# A nanobody against Ralstonia elongation factor Tu

The starting design was a nanobody that lay against strands and loops of elongation factor Tu from Ralstonia, using its framework as well as all three CDR loops.

The starting nanobody: QVQLVESGGGLVQAGGSLRLSCAASGFTGKIYYMYWYRQAPGKEREWVAAIYVGDGSTRYADSVKGRFTISRDNAKNTVYLQMNSLKPEDTAVYYCNVLTYGGGGSSDFYWGQGTQVTVSA

The target: MKPDAIIKVRFFTTAEGGRNTAVEGQFYACPLFVEGEGQGFDCRLLLEGQRLELGSTYEVPVKFLYREPALSKLAVGKHVLLWEGRDVAKGQVIKIADEP

Co-folded model of the target and the binder:
């Protein structure tokens, strides 16, 4: 699956109000919120079996349900939040793909 | 087969209310998120609201916050959108969507035909 962007992401620790378990598997799906935007963008982090420990920072490819609306609001350096009923991670866009 | 059936749309005057429903069936995996989207003429489809199935938490686009309420019926895989204080700019075809995990790891999103909401001045 070809990613739409790469983000530098840190899942909050449980003590910070994040998840109770690390993130792992083929993908992790959730709404993503871009700083300054009033809407969510449904996405998948493309993990390919990688385990993302809470509190650590990783560079992770992202695929959006609707690429064009999401990418119209992203730029390198933009901050994002991942939501799983509550904010569970913060991130920053480090790359945006030129083509789908 | 996976089916999403939206209903409850119609014509209403500004300031009025409508309640949309979406029945989801045919999924083999667990539903994690249920959503409402809308598409106005000449615009891209936009996210309106989400509900996280795990604990019922909700989140809304700023343009509808305070006026719209997403909710679900746990027993029926049905999601609702209560729309109050409607404005002409809410005129759109409204679509529901679900996100599932399991059942072969499908990542496909499913859309119904949508339900038209028209708000007259």
């Amino acid at each position: 699956m070809k990613p739409d962007a790469i983000i530098k992401v840190r899942f909050f620790t449980t003590a910070e109000g994040g998840r109770n378990t690390a993130v792992e598997g083929q993908f992790y799906a959730c709404p993503l919120f871009v700083e300054g935007e009033g809407q969510g963008f449904d996405c998948r982090l493309l993990l390919e079996g990688q385990r993302l420990e809470l509190g650590s920072t990783y560079e992770v490819p992202v695929k959006f349900l609707y690429r064009e609306p999401a990418l119209s609001k992203l730029a390198v350096g933009k901050h994002v939040l991942l939501w799983e009923g509550r904010d569970v991670a913060k991130g920053q866009v480090i790359k945006i793909a030129d083509e789908p | 087969q996976v089916q999403l059936v939206e209903s409850g749309g119609g014509l209403v005057q500004a300031g009025g209310s409508l309640r949309l429903s979406c029945a989801a069936s045919g999924f083999t995996g667990k539903i994690y998120y249920m959503y409402w989207y809308r598409q106005a003429p000449g615009k891209e489809r936009e996210w309106v609201a989400a509900i996280y199935v795990g604990d019922g938490s909700t989140r809304y686009a700023d343009s509808v916050k305070g006026r719209f309420t997403i909710s679900r019926d746990n027993a029926k895989n049905t999601v609702y959108l209560q729309m109050n204080s409607l404005k002409p700019e809410d005129t759109a075809v409204y679509y529901c969507n679900v996100l599932t995990y399991g059942g072969g790891g499908s990542s496909d999103f499913y859309w119904g035909q949508g339900t038209q909401v028209t708000v007259s001045a």

All structures were computed, and the verdicts on binding came from rating those predicted interfaces, not from measurement. Numbering ran sequentially along each chain, without an antibody scheme.

The binder's Tyr33, Tyr52, Ser57 and Arg59 gathered around the target's Trp83. Its Tyr35 and Tyr37 hydrogen-bonded to target Asp42, and its Tyr37, Arg45 and Trp111 met target Tyr66. Each variant carried mutations in the binder and was compared with the template, the best design up to that point.

## Around the target's Trp83

The first variant combined Y33I and R59M. Tyr33 had rested against target Cys30, Pro31 and Trp83, while Arg59 lay on target Phe33 and Trp83 and formed a salt bridge with Asp87. Predicted recognition of the target was far poorer than in the template. No reliable pose emerged, and neither mutation could be singled out.

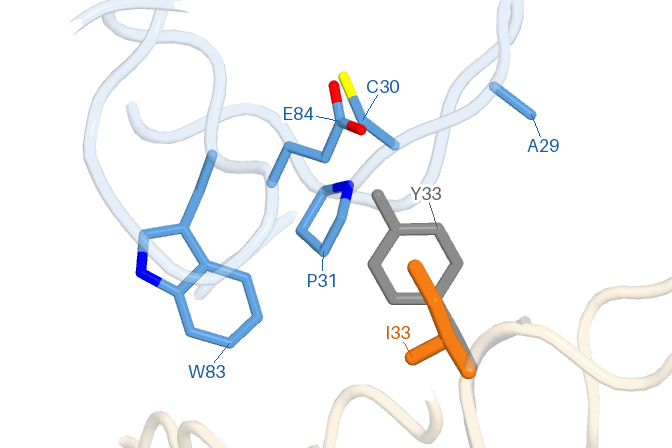
Y33I laid onto the template's pose, with the old side chain gray, the new one orange, and target residues including Cys30, Pro31 and Trp83 blue. In every panel, a dashed line is a polar contact in that particular model; the text counts only contacts that most of the models share.

Y33M alone replaced the ring beside target Pro31 and Trp83 with a flexible chain. Computed affinity decreased sharply. The binder's placement became uncertain, suggesting that this template depended on the tyrosine.

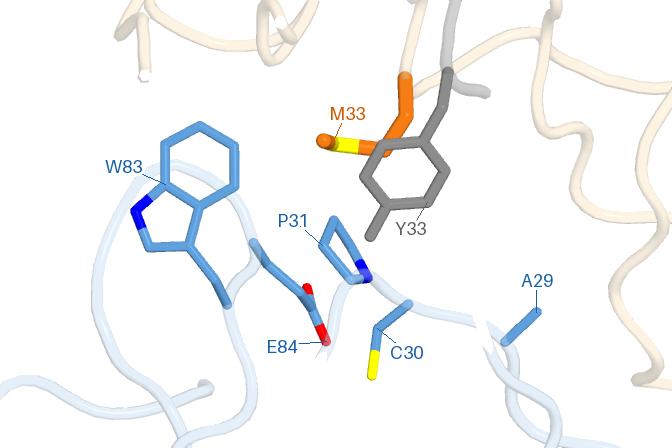
Y33M near target Cys30, Pro31 and Trp83.

R59Y put an aromatic ring where arginine had met target Phe33, Trp83 and Asp87. The variant was predicted to lose much of its affinity. It had no dependable pose; perhaps a ring could not reproduce arginine's reach and charge.

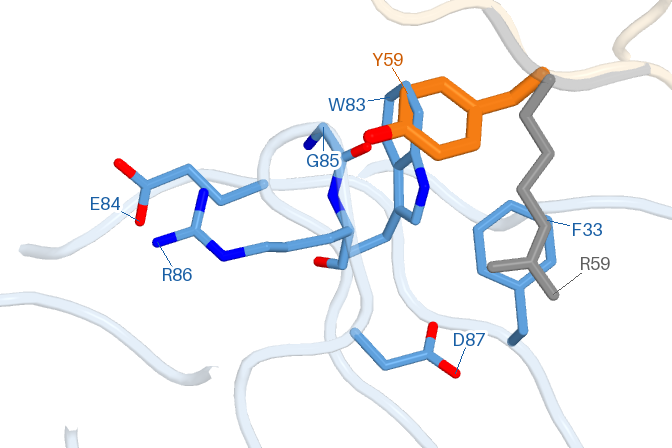
R59Y laid onto the template's pose, near target Phe33, Trp83 and Asp87.

Y32L, Y52S and S107G came together. Tyr32 had no lasting contact, Tyr52 lay along target Trp83 to Gly85 and hydrogen-bonded to Glu84, and Ser107's backbone bonded to target Arg44. Modelled recognition was far poorer. Without a settled pose, losing the Tyr52 ring was only one plausible cause.

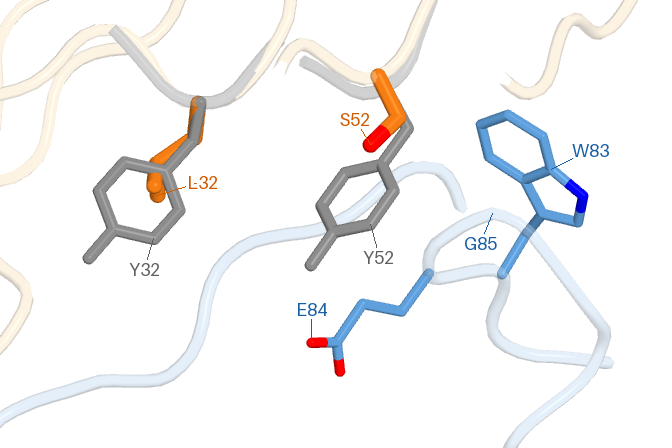
Y52S and Y32L laid onto the template's pose, with target Trp83, Glu84 and Gly85.

R59L offered a purely hydrophobic replacement for the arginine beside target Phe33, Trp83 and Asp87. Expected affinity decreased steeply relative to the template. The complex was again uncertain, so hydrophobicity alone seemed insufficient here.

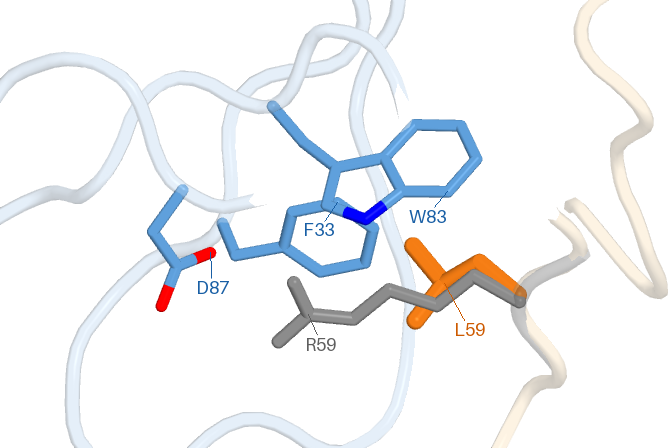
R59L laid onto the template's pose, beside target Phe33, Trp83 and Asp87.

## The strands bearing the target's Ala29 and Asp42

A50W enlarged a residue that had just grazed target Trp83, and its companion L99I reshaped one touching target Ala29. This variant lost a great deal of predicted affinity. Crowding by tryptophan was conceivable, but no trustworthy pose showed it.

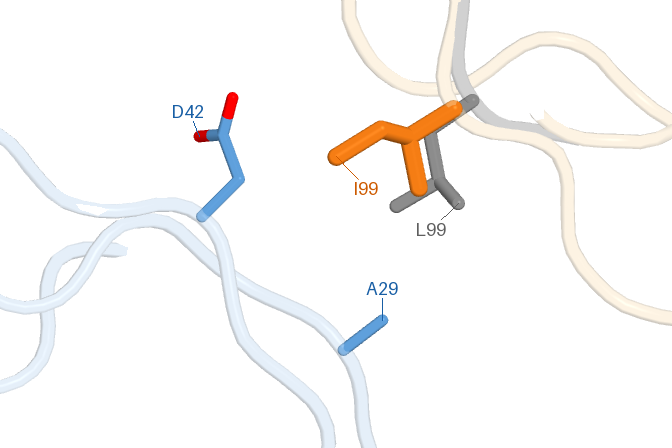
L99I laid onto the template's pose, near target Ala29 and Asp42.

F109Y added a hydroxyl to a CDR3 ring that leaned on target Leu65. Predicted recognition improved over the template. Tyr109 kept that contact and also reached target Asp42 and Arg44, whose charged side chains probably suited a polar tip. This variant became the template.

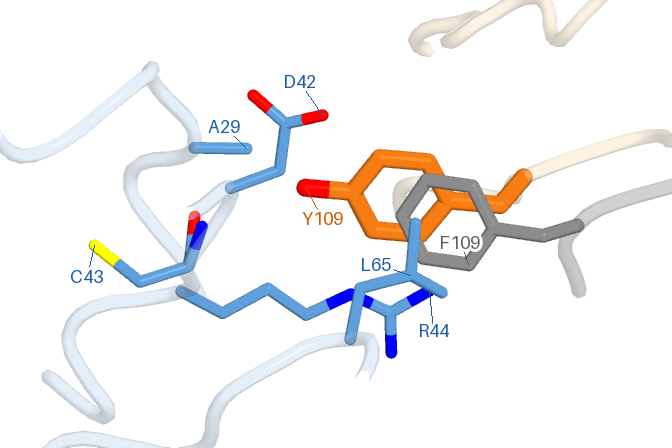
F109Y among target Asp42, Arg44 and Leu65.

## The target's Gly85 loop and the binder's CDRs

D55N removed a CDR2 charge that had only brushed target Gly85. Computed affinity decreased relative to the template. Asn55 hydrogen-bonded to the Gly85 backbone, but binder Tyr52 lost its bond to target Glu84, apparently a poor exchange in this setting.

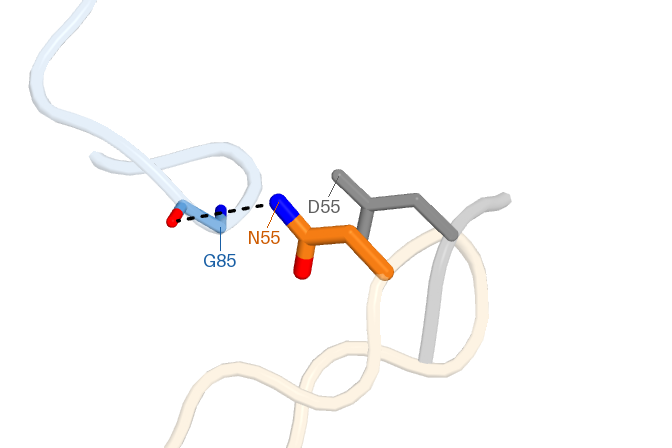
D55N beside target Gly85.

Next came T58Y, R59K and Y101W. Thr58 had skimmed target Trp83, Arg59 held target Phe33, Trp83 and Asp87, and Tyr101 touched target Ala29 and bonded to its backbone. The variant was predicted to lose affinity heavily. Keeping a positive charge at position 59 did not preserve a credible pose, though any of the mutations could have been responsible.

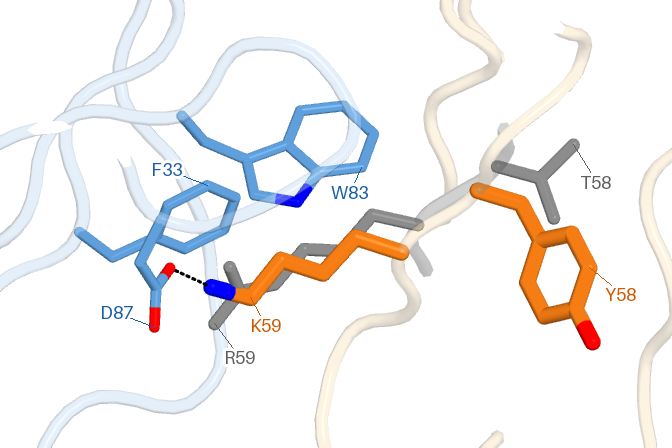
R59K and T58Y with target Phe33, Trp83 and Asp87.

G104D placed an acid at a CDR3 position with no stable target contact. Modelled recognition was about equal to that of the template. The aspartate found no partner either, which likely explained the result, and it was not kept.

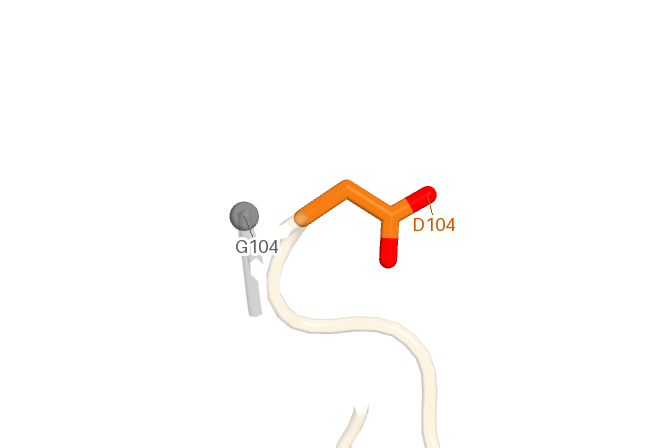
G104D, with no target residue near enough to draw.

Y33I was then tried alone, replacing a ring that in this template touched target Cys30, Pro31, Trp83 and Glu84. Predicted affinity fell far below the template's. No firm pose remained, so with these neighbours the tyrosine still seemed necessary.

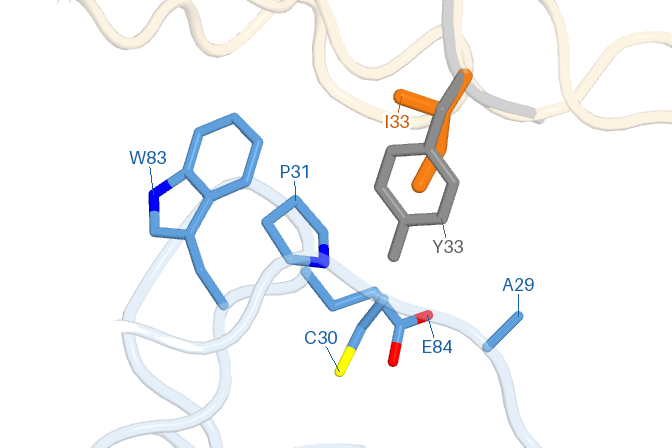
Y33I laid onto the template's pose, near target Pro31, Trp83 and Glu84.

Y32D changed the adjacent tyrosine, which had no persistent hold on the target. The variant lost much of its computed affinity. Its placement was unreliable, and direct contacts did not explain why.

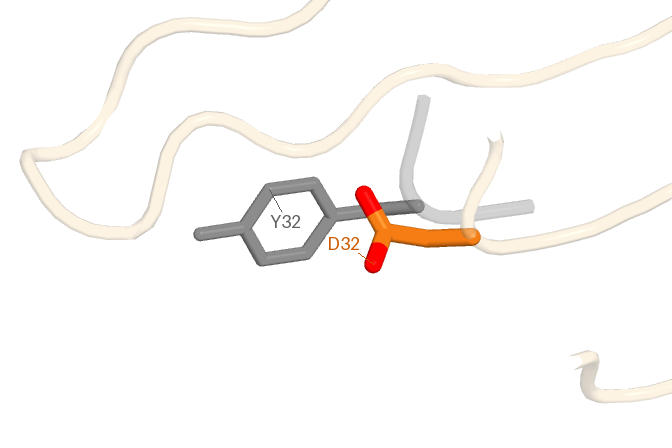
Y32D, with no target residue close enough to show.

Y52G and Y101R removed both the ring lying along target Trp83 to Gly85 and the ring at target Ala29. Predicted recognition was far poorer than in the template. There was no convincing pose, and stripping position 52 of its side chain was a possible, unproven reason.

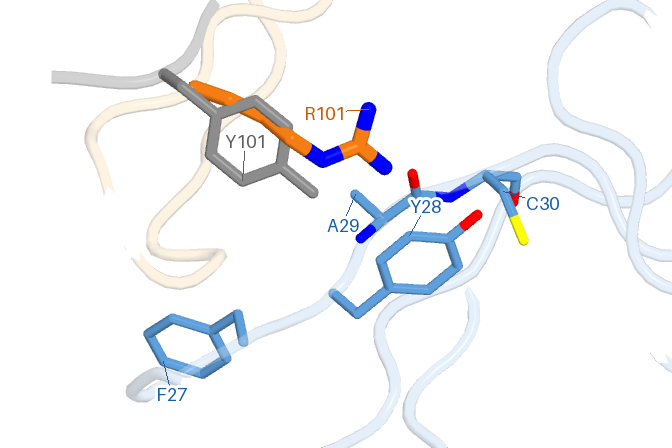
Y101R laid onto the template's pose, near target Phe27, Tyr28 and Ala29.

Another variant joined Y32D, D55N and Y101R. Tyr32 had lacked a steady partner, Asp55 had grazed target Gly85, and Tyr101 had bonded to the backbone of target Ala29. Expected affinity increased relative to the template. Arg101 formed a salt bridge with target Glu84, despite lying near the positive Arg19, and Asn55 bonded to the Gly85 backbone. Binder Asp108 gained a salt bridge with target Arg44. Meanwhile binder Tyr52 lost its bond to Glu84, and binder Ala61 and Asp62 let go of target Gln39 and Gly38.

The new charge pairs may have outweighed those losses. Yet each mutation had earlier appeared in a losing variant, so the benefit seemed to depend on the combination. All three were carried forward.

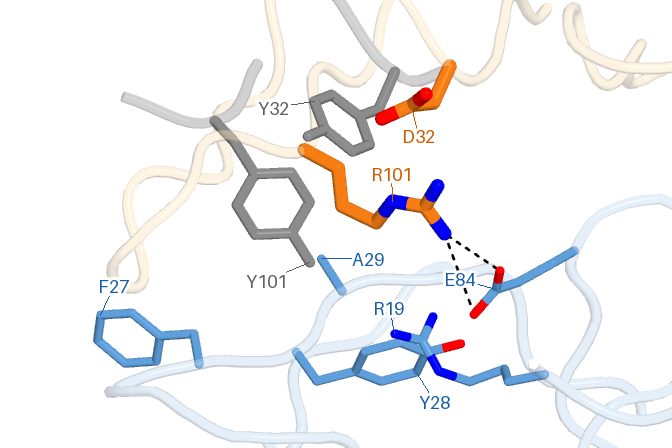
Y101R and Y32D with target Arg19, Ala29 and Glu84.

On that template came Y33I with G104D. Tyr33 had touched target Cys30, Pro31, Trp83 and Glu84 and bonded to the Trp83 backbone, while Gly104 just reached target Gln26. The variant gained predicted affinity. Ile33 kept Pro31 and Trp83, and Asp104 had no regular contact. Binder Trp47 gained a hydrogen bond to target Asp42, and binder Leu99 reached target Cys30. However, binder Asp32 came near the like-charged Glu84, and binder Tyr35, Asn55 and Trp111 each lost some packing.

Perhaps the previous mutations had made room for a different fit, in which a compact hydrophobic residue sufficed at position 33. Neither mutation was tested alone on this template, and both were kept.

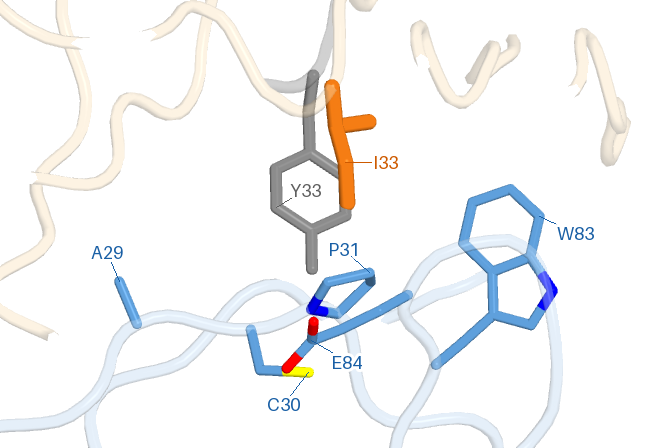
Y33I beside target Cys30, Pro31 and Trp83.

## The edge near the target's Gln26

S106D altered a CDR3 serine with no consistent target contact. Modelled recognition was about equal to the template's. Asp106 touched target Gln26 and hydrogen-bonded to the backbones of Gln26 and Phe27, possibly only repaying the cost of shedding water. The template stayed unchanged.

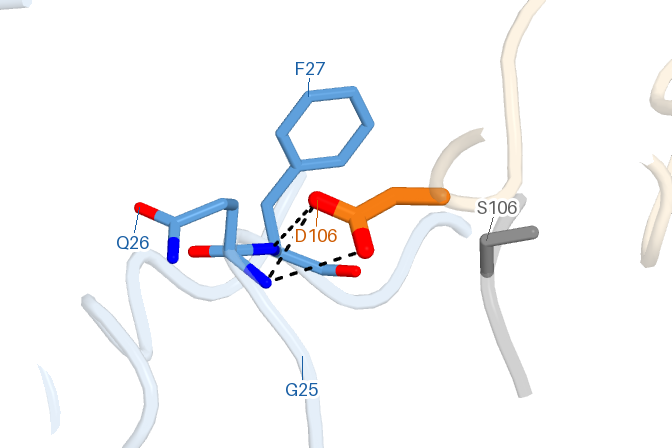
S106D near target Gly25, Gln26 and Phe27.

## The whole interface

The best design carried Y32D, Y33I, D55N, Y101R, G104D and F109Y. Its interface was modelled with confidence, and its predicted binding was far better than the starting design's.

Its sequence: QVQLVESGGGLVQAGGSLRLSCAASGFTGKIDIMYWYRQAPGKEREWVAAIYVGNGSTRYADSVKGRFTISRDNAKNTVYLQMNSLKPEDTAVYYCNVLTRGGDGSSDYYWGQGTQVTVSA

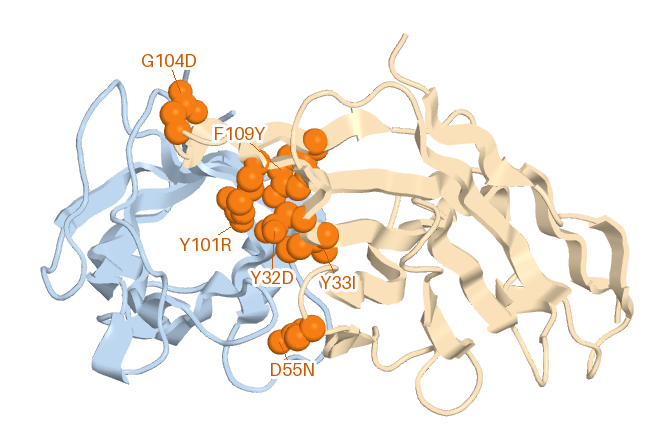
The final complex, with the target pale blue, the binder pale orange and the mutated side chains as orange spheres.

The predictions favored a binder that surrounded target Trp83, with tyrosine at 52 and arginine at 59. Every variant replacing either fared far worse, although position 52 was never changed alone. Arg59 ended up against target Phe33 and Trp83 without its salt bridge, suggesting that its shape mattered. Binder Tyr35, Tyr37, Arg45, Trp47 and Trp111 held target Asp42 and Tyr66, but were never varied.

In CDR3, the predictions favored tyrosine at 109, the only gain traced to a single mutation. They also favored a combination of Asp32, Asn55 and Arg101, in which binder Arg101 and Asp108 paired with target Glu84 and Arg44. Position 33 preferred tyrosine until that combination was present, after which isoleucine served alongside Asp104. Acids added singly at 104 or 106 offered no clear benefit. The models argued against uncovering Trp83, and against borrowing Y32D, D55N or Y33I without the mutations that accompanied them.